The starting design was a 67-residue minibinder aimed at a putative auto-transporter adhesin head GIN domain-containing protein from Fluviicola. It laid its second and third helices across a face of the target made largely of strands. The binding effects described here, like the structures, are predictions from computer-modelled interfaces, not measurements.

Target sequence: MRSSLLFLSLFSLLVSCKKAENRKCFKFIGNQTTKEIPLGNFDRLDLREHVEFVIIQDSLDKVVLKGGENLLNFIEVEIIDGTLTIDNKNRCGFLRNAKKVVVAEIHCTRLINIRFIGTEPLSNLGTIQTDFFTFYSRDGAGDVNLNLNAVYVYAEANHGWCNFTLSGTTQSASILVKSNSYCDVSDLVVSDSIYVASETVGDIKINANNLMIKGYITQSGNILYKGTPLGVDVLMNGTGEVKAL

Starting design: SEEEKIKLLQKLKDELQEKLQNPDISEDERQDATVGLFQIAQEVPEFKKEVYNFMKEIQFDFFLRKR

In silico complex, binder last:
């Protein structure tokens, strides 16, 4: 009788905890689902890590979240002073698995600015119509592909490994790329002026057909152009060169 | 009133342009000022040409001022 009670007590100690938090994250993703969030007015985006973004210029302002039902609960969607912020609060959301990445479709009626520090792709459907547009990435690492028709485009990437691609049309563009970032704006047709500030070791590709190439180089990255430029007026304070693609 | 709104936006536009000519502002301050200027150009069509020309000129001079 006393030996049976000791054996029962020892048997209850065989329960052990499951392994690392990473296994809990995989277990809790849930079924694939869609969540639509109607929004108030915004014209600026603050886009952060561990969410894939697709911009859709539309007649209504909203966000459509797509992904595992338990992951969607961690996506914070907030408008402050006309800036839409999309922030993944899930610490597990940074795991590399395509089925574990939440996709945010951003429907916007107007767009003048994107601030991007994301780690997943950013793209748009169709062509964004805007007059004055700025793209800014500091510490971003995702691939950015934007198609737009604009009057003035200002694009800046600094710190991190952001690689951005712009396509479509604009009257003028200013491209500033620093540190290790790259860009390809060779499919962006520019009709009036282009200014390129290269402070990067990465290459910057442009369309310079019938344009003066103006700007400066301070590092080893090249300015690579397609088309036939009218000339080159680039201050050479680095080892990078202005060359045809 | 509409006239008072435009006068206020003119003053703000002038302040943002002055800020963007200051080589000592932070990268975040430059970005915020640029966005503000672009918003004003969207709201007040008669400012578009001035903002467009300003942006073409300020980018050319920015590096030289920091040397």
């Amino acid at each position: 009788m006393r030996s049976s009670l000791l054996f029962l007590s020892l048997f209850s100690l065989l329960v052990s905890c499951k392994k690392a938090e990473n296994r809990k994250c995989f277990k809790f993703i849930g079924n694939q689902t869609t969540k639509e969030i109607p929004l108030g007015n915004f014209d600026r985006l603050d886009l952060r890590e561990h969410v894939e973004f697709v911009i859709i210029q539309d007649s209504l302002d909203k966000v459509v979240l797509k992904g595992g039902e338990n992951l969607l609960n961690f996506i914070e969607v907030e408008i402050i002073d006309g800036t839409l912020t999309i922030d993944n609060k899930n610490r597990c959301g940074f795991l590399r698995n395509a089925k574990k990445v939440v996709v945010a479709e951003i429907h916007c009626t107007r767009l003048i600015n994107i601030r991007f520090i994301g780690t997943e792709p950013l793209s748009n459907l169709g062509t964004i119509q805007t007059d004055f547009f700025t793209f800014y990435s500091r510490d971003g690492a995702g691939d950015v592909n934007l198609n737009l028709n604009a009057v003035y485009v200002y694009a800046e990437a600094n710190h991190g490994w952001c690689n951005f691609t712009l396509s479509g049309t604009t009257q003028s563009a200013s491209i500033l790329v620093k540190s290790n970032s790259y860009c390809d704006v060779s499919d962006l047709v520019v009709s009036d002026s282009i200014y390129v500030a290269s402070e990067t070791v990465g290459d910057i590709k442009i369309n310079a057909n019938n344009l003066m190439i103006k700007g400066y180089i301070t590092q080893s990255g090249n300015i690579l152009y397609k088309g036939t430029p009218l000339g080159v007026d680039v201050l050479m304070n680095g080892t990078g060169e202005v060359k045809a693609l | 009133s509409e006239e008072e709104k435009i006068k206020l936006l003119q003053k703000l536009k002038d302040e943002l342009q002055e800020k963007l000519q200051n080589p000592d502002i932070s990268e975040d301050e430059r970005q915020d000022a640029t966005v503000g200027l672009f918003q004003i150009a969207q709201e007040v069509p008669e400012f578009k040409k001035e903002v467009y020309n300003f942006m073409k000129e300020i980018q050319f001079d920015f590096f030289l001022r920091k040397r």

On the binder's second helix, Glu27, Asp28, Arg30 and Gln31 met a polar patch formed by the target's Arg115, Arg138, Glu156 and Asn158. Further along, the binder's Phe38 joined Ala41 and, from the third helix, Lys48, Val51 and Tyr52 around the target's Phe132. The rest of the third helix ran past the target's Tyr152, Tyr154 and Tyr195. Each candidate was made from the best design so far and compared with it.

The first candidate, Y52S, had lower predicted affinity. On the binder, Tyr52 had lain against the target's Phe132, Val151, Tyr152 and Gln171 and hydrogen-bonded to Ser172 and Asp192. Serine kept only the contact with Phe132. It was probably too short to replace a ring that both covered surface and delivered a hydroxyl to distant partners.

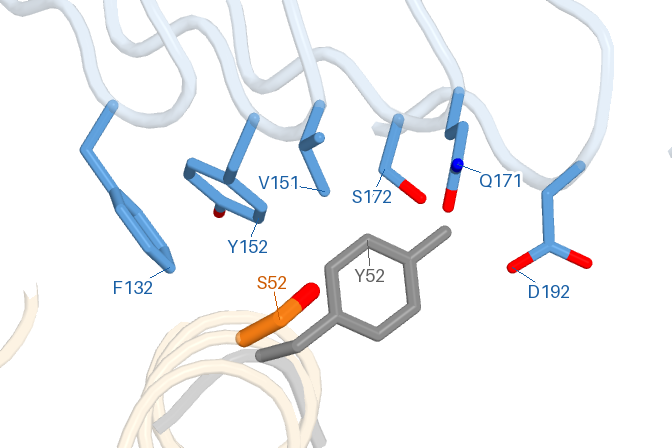
Y52S near the target's Phe132, Tyr152, Ser172 and Asp192, with the old side chain gray, the new one orange and target residues blue. Throughout, dashed lines are the polar contacts of just the one model drawn; the text follows the consensus of the predictions, so the two can differ.

D28E, Q31E and M55A together underperformed in silico. The binder's Glu28 lost the salt bridge aspartate had made with the target's Arg115. Glu31 paired with Arg115 and Arg138, but replaced a hydrogen bond to the target's Glu156 with a likely repulsion. Ala55 still touched the target's Tyr152, without the earlier backbone hydrogen bond. Any of these could have contributed.

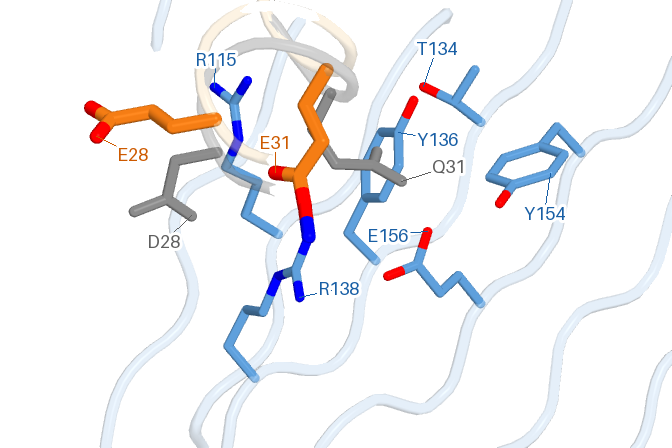
Q31E and D28E beside the target's Arg115, Tyr136, Arg138 and Glu156.

Combining Q42N, K48F and Y52K gave a candidate that ranked lower. Asn42 hydrogen-bonded to the backbone of the target's Phe132, while Phe48 traded a salt bridge with the target's Asp131 for packing. Lys52 formed a salt bridge with the target's Asp192 but lost tyrosine's contacts with Val151, Tyr152 and Ser172. The new interactions apparently did not make up for the old.

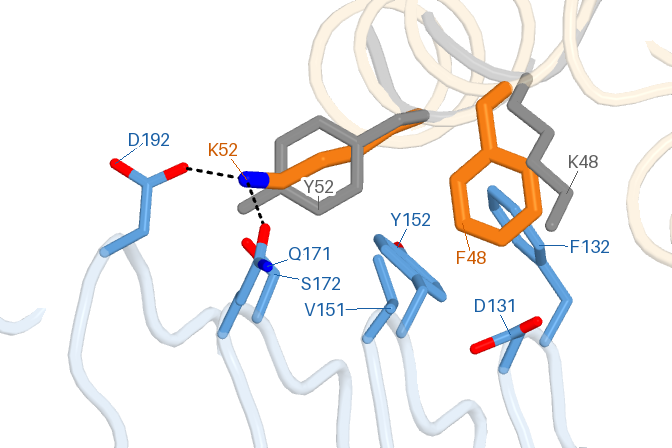
Y52K and K48F near the target's Asp131, Phe132, Gln171 and Asp192.

With E27D, K48E and Y52E, predicted affinity fell sharply. The binder's Glu48 now sat by the target's Asp131, and Glu52 by its Asp192, putting like charges where there had been a salt bridge and a hydrogen bond. The shortened Asp27 paired with the target's Lys178 but lost Arg138 and Tyr136. Repulsion is a plausible cause, though the missing ring at position 52 probably mattered too.

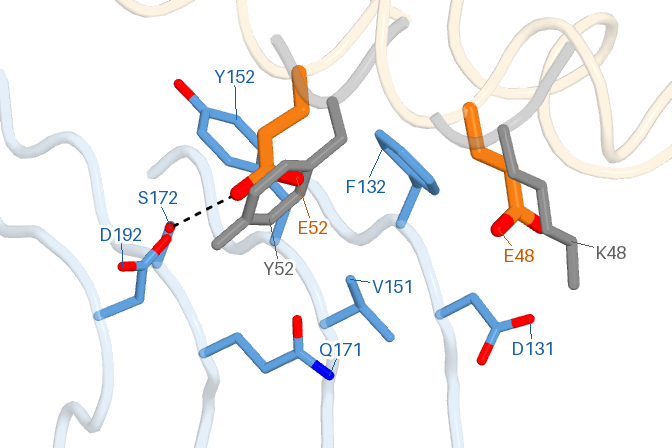
Y52E and K48E beside the target's Asp131, Phe132 and Asp192.

T34I, Q42H and F63I together outperformed the starting design in silico, and became the best design so far. Threonine had only grazed the target's Tyr154, whereas Ile34 settled against it. His42 kept glutamine's contact with the target's Ile112, reached Asp131 and hydrogen-bonded to the Phe132 backbone. Ile63 gave up phenylalanine's contacts around the target's Tyr216 and Leu235. The gain may have come from the second helix, but no single substitution can be credited.

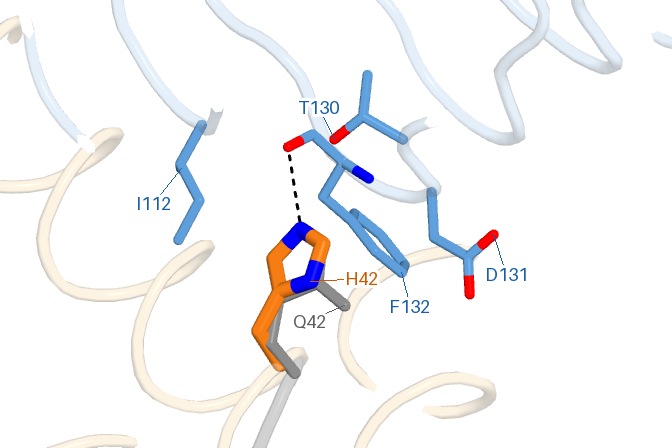
Q42H among the target's Ile112, Asp131 and Phe132.

H42N left predicted affinity about the same and was not kept. Like histidine, asparagine touched the target's Ile112 and hydrogen-bonded to the Phe132 backbone. That suggests the imidazole ring was dispensable when another polar group could do its job.

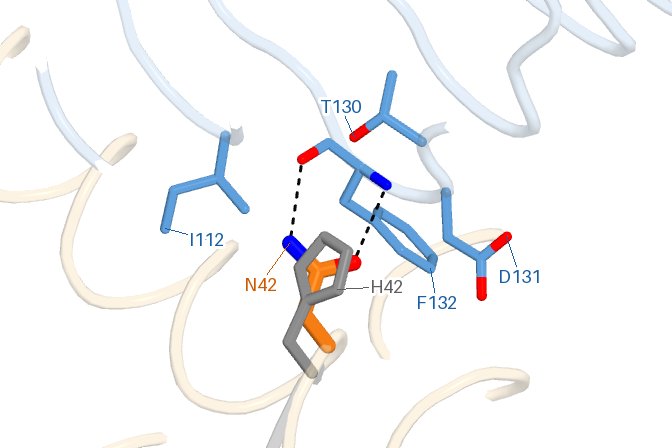
H42N beside the target's Ile112, Asp131 and Phe132.

F62W also ranked about level and was set aside. Neither ring at this third-helix position made lasting contact with the target, so the extra aromatic surface seemingly had nothing to work with.

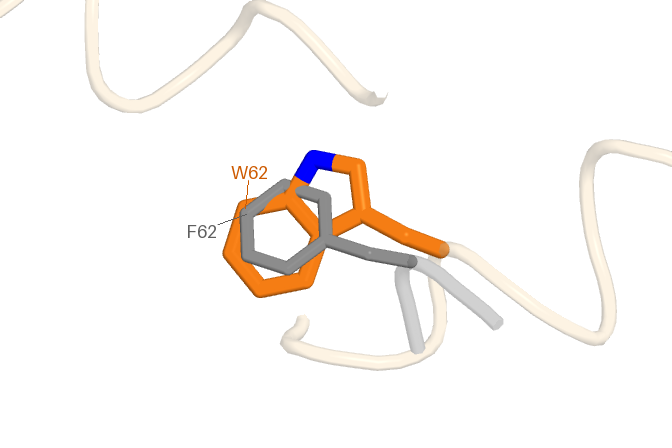
F62W, with no target residue close enough to be drawn.

The candidate carrying R30V, K48L and K56T was expected to be a much weaker binder. These substitutions removed the binder's salt bridges to the target's Glu156, Asp131 and Asp192, respectively, along with a hydrogen bond from Arg30 to the target's Tyr154. The complex could not be modelled reliably, so the new contacts are unknown. Losing so much charge pairing at once may have left the helices poorly anchored.

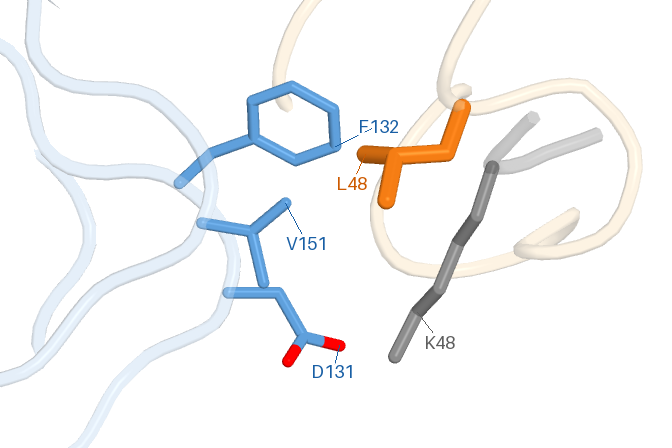
K48L near the target's Asp131, Phe132 and Val151.

H42N, D61L and I63Y together made little difference to the ranking and were dropped. Asn42 again held the backbone of the target's Phe132. Leu61 lost aspartate's contact with the target's Tyr216, while Tyr63 reached Tyr216 and Leu235 and hydrogen-bonded to Asn237. Elsewhere, the binder's Arg30 lost its hydrogen bond to the target's Tyr154. Gains and losses may have cancelled.

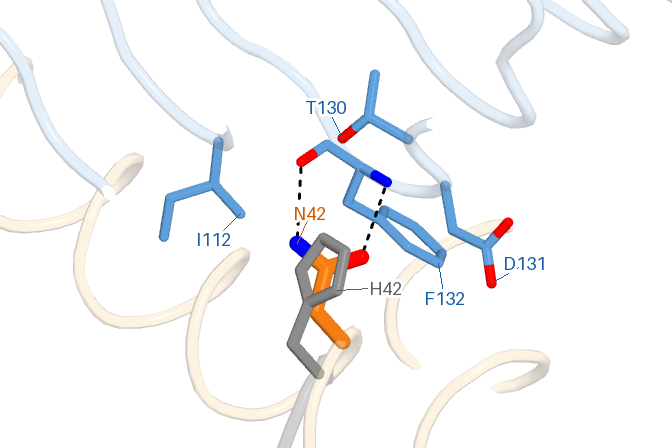
H42N near the target's Ile112, Thr130, Asp131 and Phe132.

Predicted affinity held steady with Q39E, which was not carried forward. The binder's glutamine had rested against the target's Arg44. Glutamate turned that into a salt bridge but also came close to the target's Asp43, whose matching charge plausibly offset the benefit.

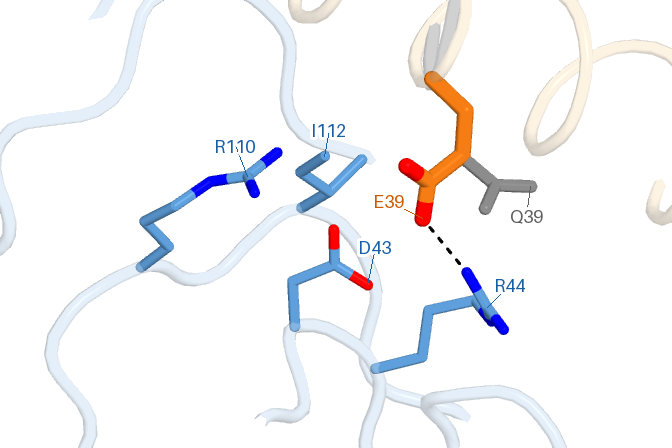
Q39E beside the target's Asp43 and Arg44.

M55Y ranked far lower. The binder's Met55 had nestled against the target's Tyr152, with a backbone hydrogen bond to the same residue. No trustworthy arrangement of the complex emerged with tyrosine, so the explanation is tentative: a broad, rigid ring may not fit where a slim, flexible chain did.

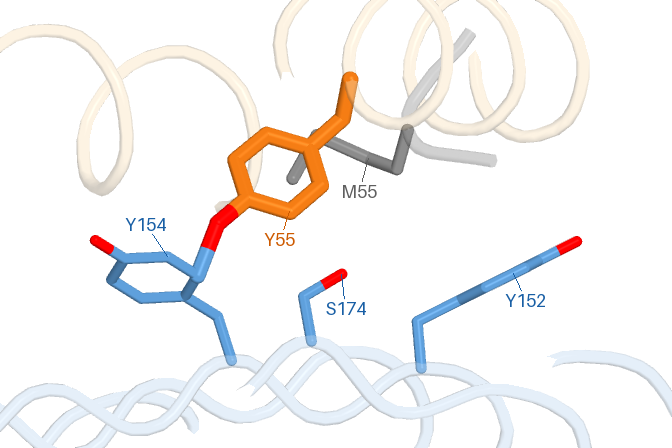
M55Y near the target's Tyr152, Tyr154 and Ser174.

Q31I neither raised nor lowered predicted affinity appreciably, and glutamine stayed. Isoleucine gave up the hydrogen bond to the target's Glu156 but lay against that residue, Tyr136 and Tyr154. Nonpolar contact with the tyrosines appeared to be a fair exchange for the polar bond.

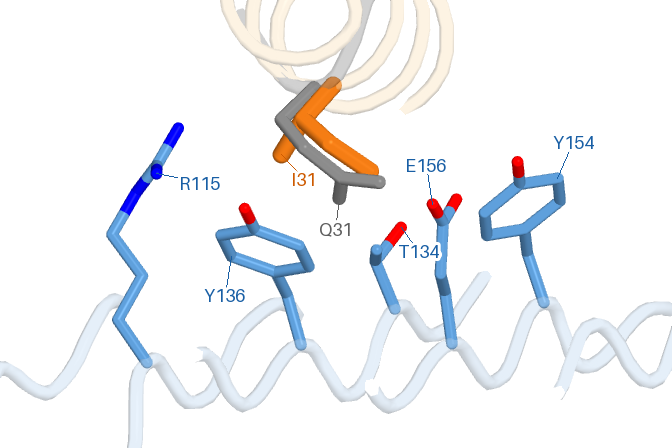
Q31I among the target's Tyr136, Tyr154 and Glu156.

Q59M had higher predicted affinity and became the best design so far. In the design it replaced, the binder's Gln59 only brushed the target's Tyr195. Methionine lay against Tyr154, Ser174 and Tyr195, and the binder's Lys56 also gained contact with Tyr195. A flexible, nonpolar side chain likely suited this aromatic surface better than an amide, which is costly to pull out of water.

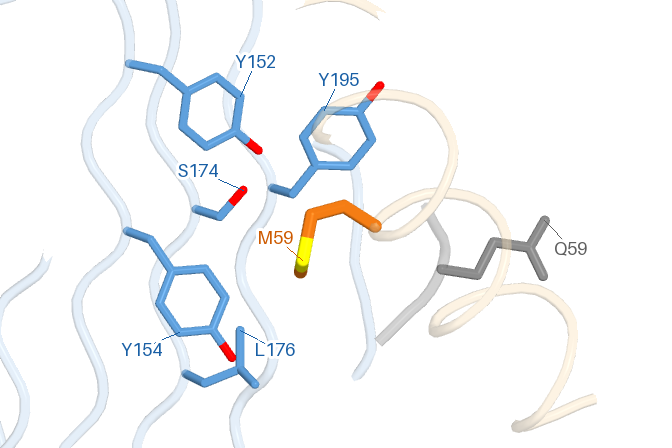
Q59M among the target's Tyr154, Ser174 and Tyr195.

F38Y was expected to be a weaker binder. Tyrosine kept phenylalanine's contacts with the target's Phe132, Phe133 and Thr134 and added Ile112, but the binder's His42 lost its own contact with Ile112. The added hydroxyl found no hydrogen-bond partner on the target, and may have crowded a site already well filled.

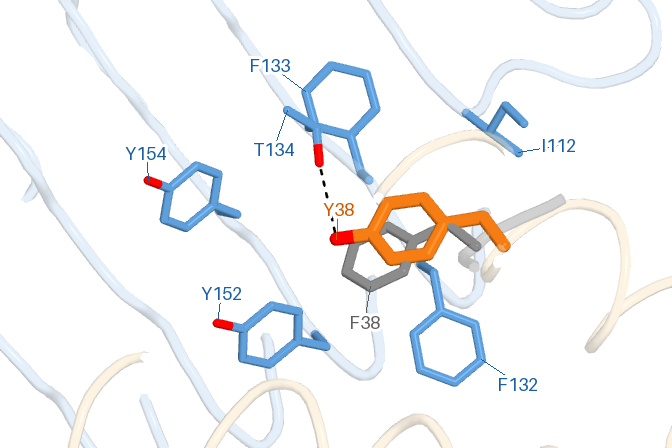
F38Y beside the target's Ile112, Phe132, Phe133 and Thr134.

With D28Y the ranking was essentially unchanged, so aspartate remained. The binder lost its salt bridge to the target's Arg115, and the new ring leaned on Tyr136 and Arg138 instead. This position seemed able to use either charge pairing or aromatic contact.

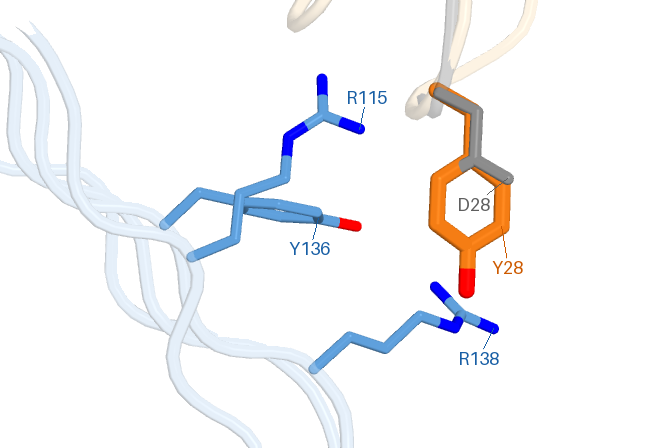
D28Y near the target's Arg115, Tyr136 and Arg138.

Q31Y underperformed the best design so far in silico. The ring touched the target's Thr134, Tyr136 and Tyr154 and hydrogen-bonded to Asn113, but the bond to Glu156 was gone. The binder's neighboring Glu27 also lost its hold on the target's Tyr136 and Arg138. Since isoleucine had given up the Glu156 bond without penalty, the likelier problem was tyrosine's bulk disturbing that neighbor.

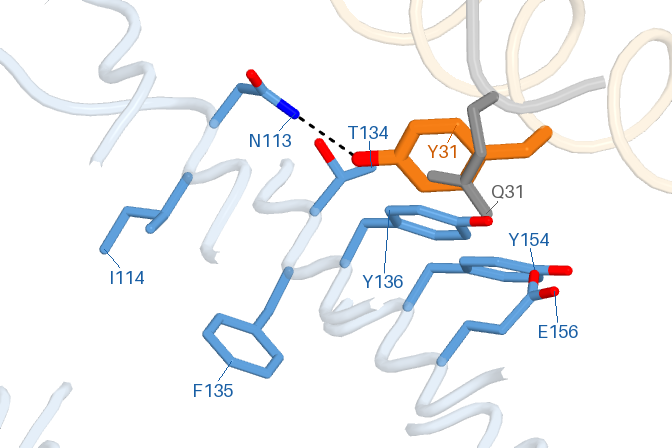
Q31Y among the target's Asn113, Thr134, Tyr136, Tyr154 and Glu156.

Predicted affinity was far lower with Q31D, F38W and K66F. Asp31 swapped the bond to the target's Glu156 for pairings with Asn113 and Arg115. Trp38 stayed against the target's Phe132 and Phe133 and hydrogen-bonded to Thr134, but the binder's His42 lost its bond to the Phe132 backbone. Phe66 forfeited a salt bridge to the target's Glu199. Crowding at position 38 would echo the tyrosine result, although its share of the loss cannot be separated.

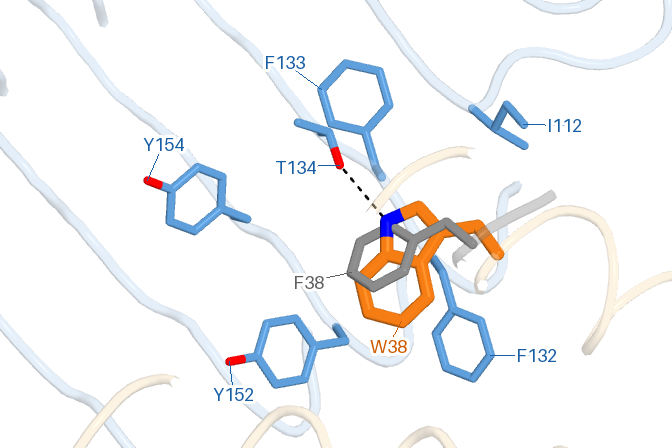
F38W near the target's Ile112, Phe132, Phe133, Thr134 and Tyr152.

E27D, H42N and M55L together ranked lower. Asp27 kept the target's Asn158 and Lys178 but no longer reached Tyr136 or Arg138, which the binder's Asp28 picked up. Leu55 preserved methionine's interactions with the target's Tyr152 and added Phe132, and Asn42 kept its backbone hydrogen bond. H42N alone had been neutral, so suspicion falls on the other two substitutions, though the contacts do not settle which.

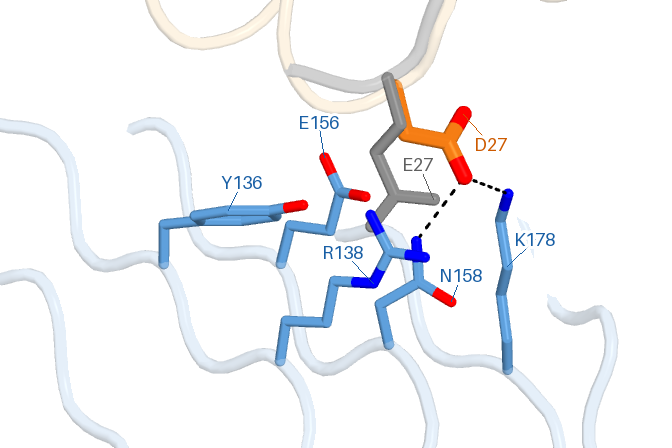
E27D beside the target's Tyr136, Arg138, Asn158 and Lys178.

The best design overall carried T34I, Q42H, F63I and Q59M, and was expected to be a much stronger binder than the starting design. Its interface was modelled with confidence, and its Ile63 now rested against the target's Tyr195, Lys214 and Gly215.

Final design: SEEEKIKLLQKLKDELQEKLQNPDISEDERQDAIVGLFQIAHEVPEFKKEVYNFMKEIMFDFILRKR

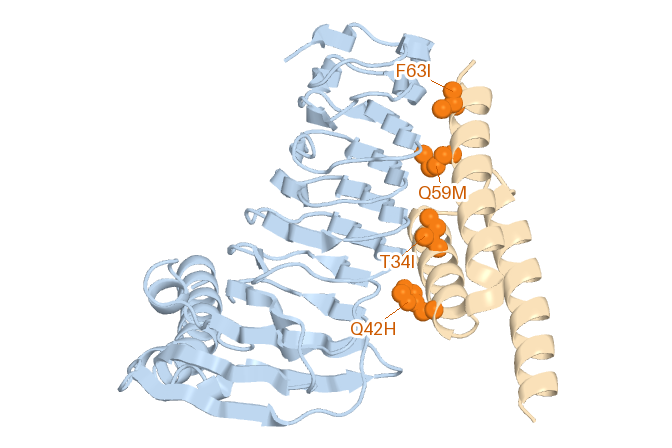
The final complex, with the target pale blue, the binder pale orange and side chains that differ from the start as orange spheres.

For this target, the predictions favor a binder that covers the exposed aromatic residues with well-fitted side chains. Binder positions 38 and 52 sit at the heart of the interface around the target's Phe132, with phenylalanine preferred at 38 and tyrosine at 52, where it both packs and hydrogen-bonds. Methionine suits 55 and 59, along the target's Tyr152, Tyr154 and Tyr195. Isoleucine at 34 and a polar side chain at 42 that reaches the Phe132 backbone belong to the favored design, though their evidence comes from a combined change.

Around that core, the predictions favor keeping the binder's Arg30, Lys48, Lys56 and Lys66 opposite the target's acidic residues, and a full-length glutamate at 27, all likewise judged from grouped substitutions. Position 31 accepts glutamine or isoleucine, while 28, 39 and 62 tolerated the alternatives tried. The things to avoid are losing the tyrosine at 52, placing acids next to the target's Asp131, Glu156 or Asp192 without a compensating partner, and forcing larger rings into 31, 38 or 55.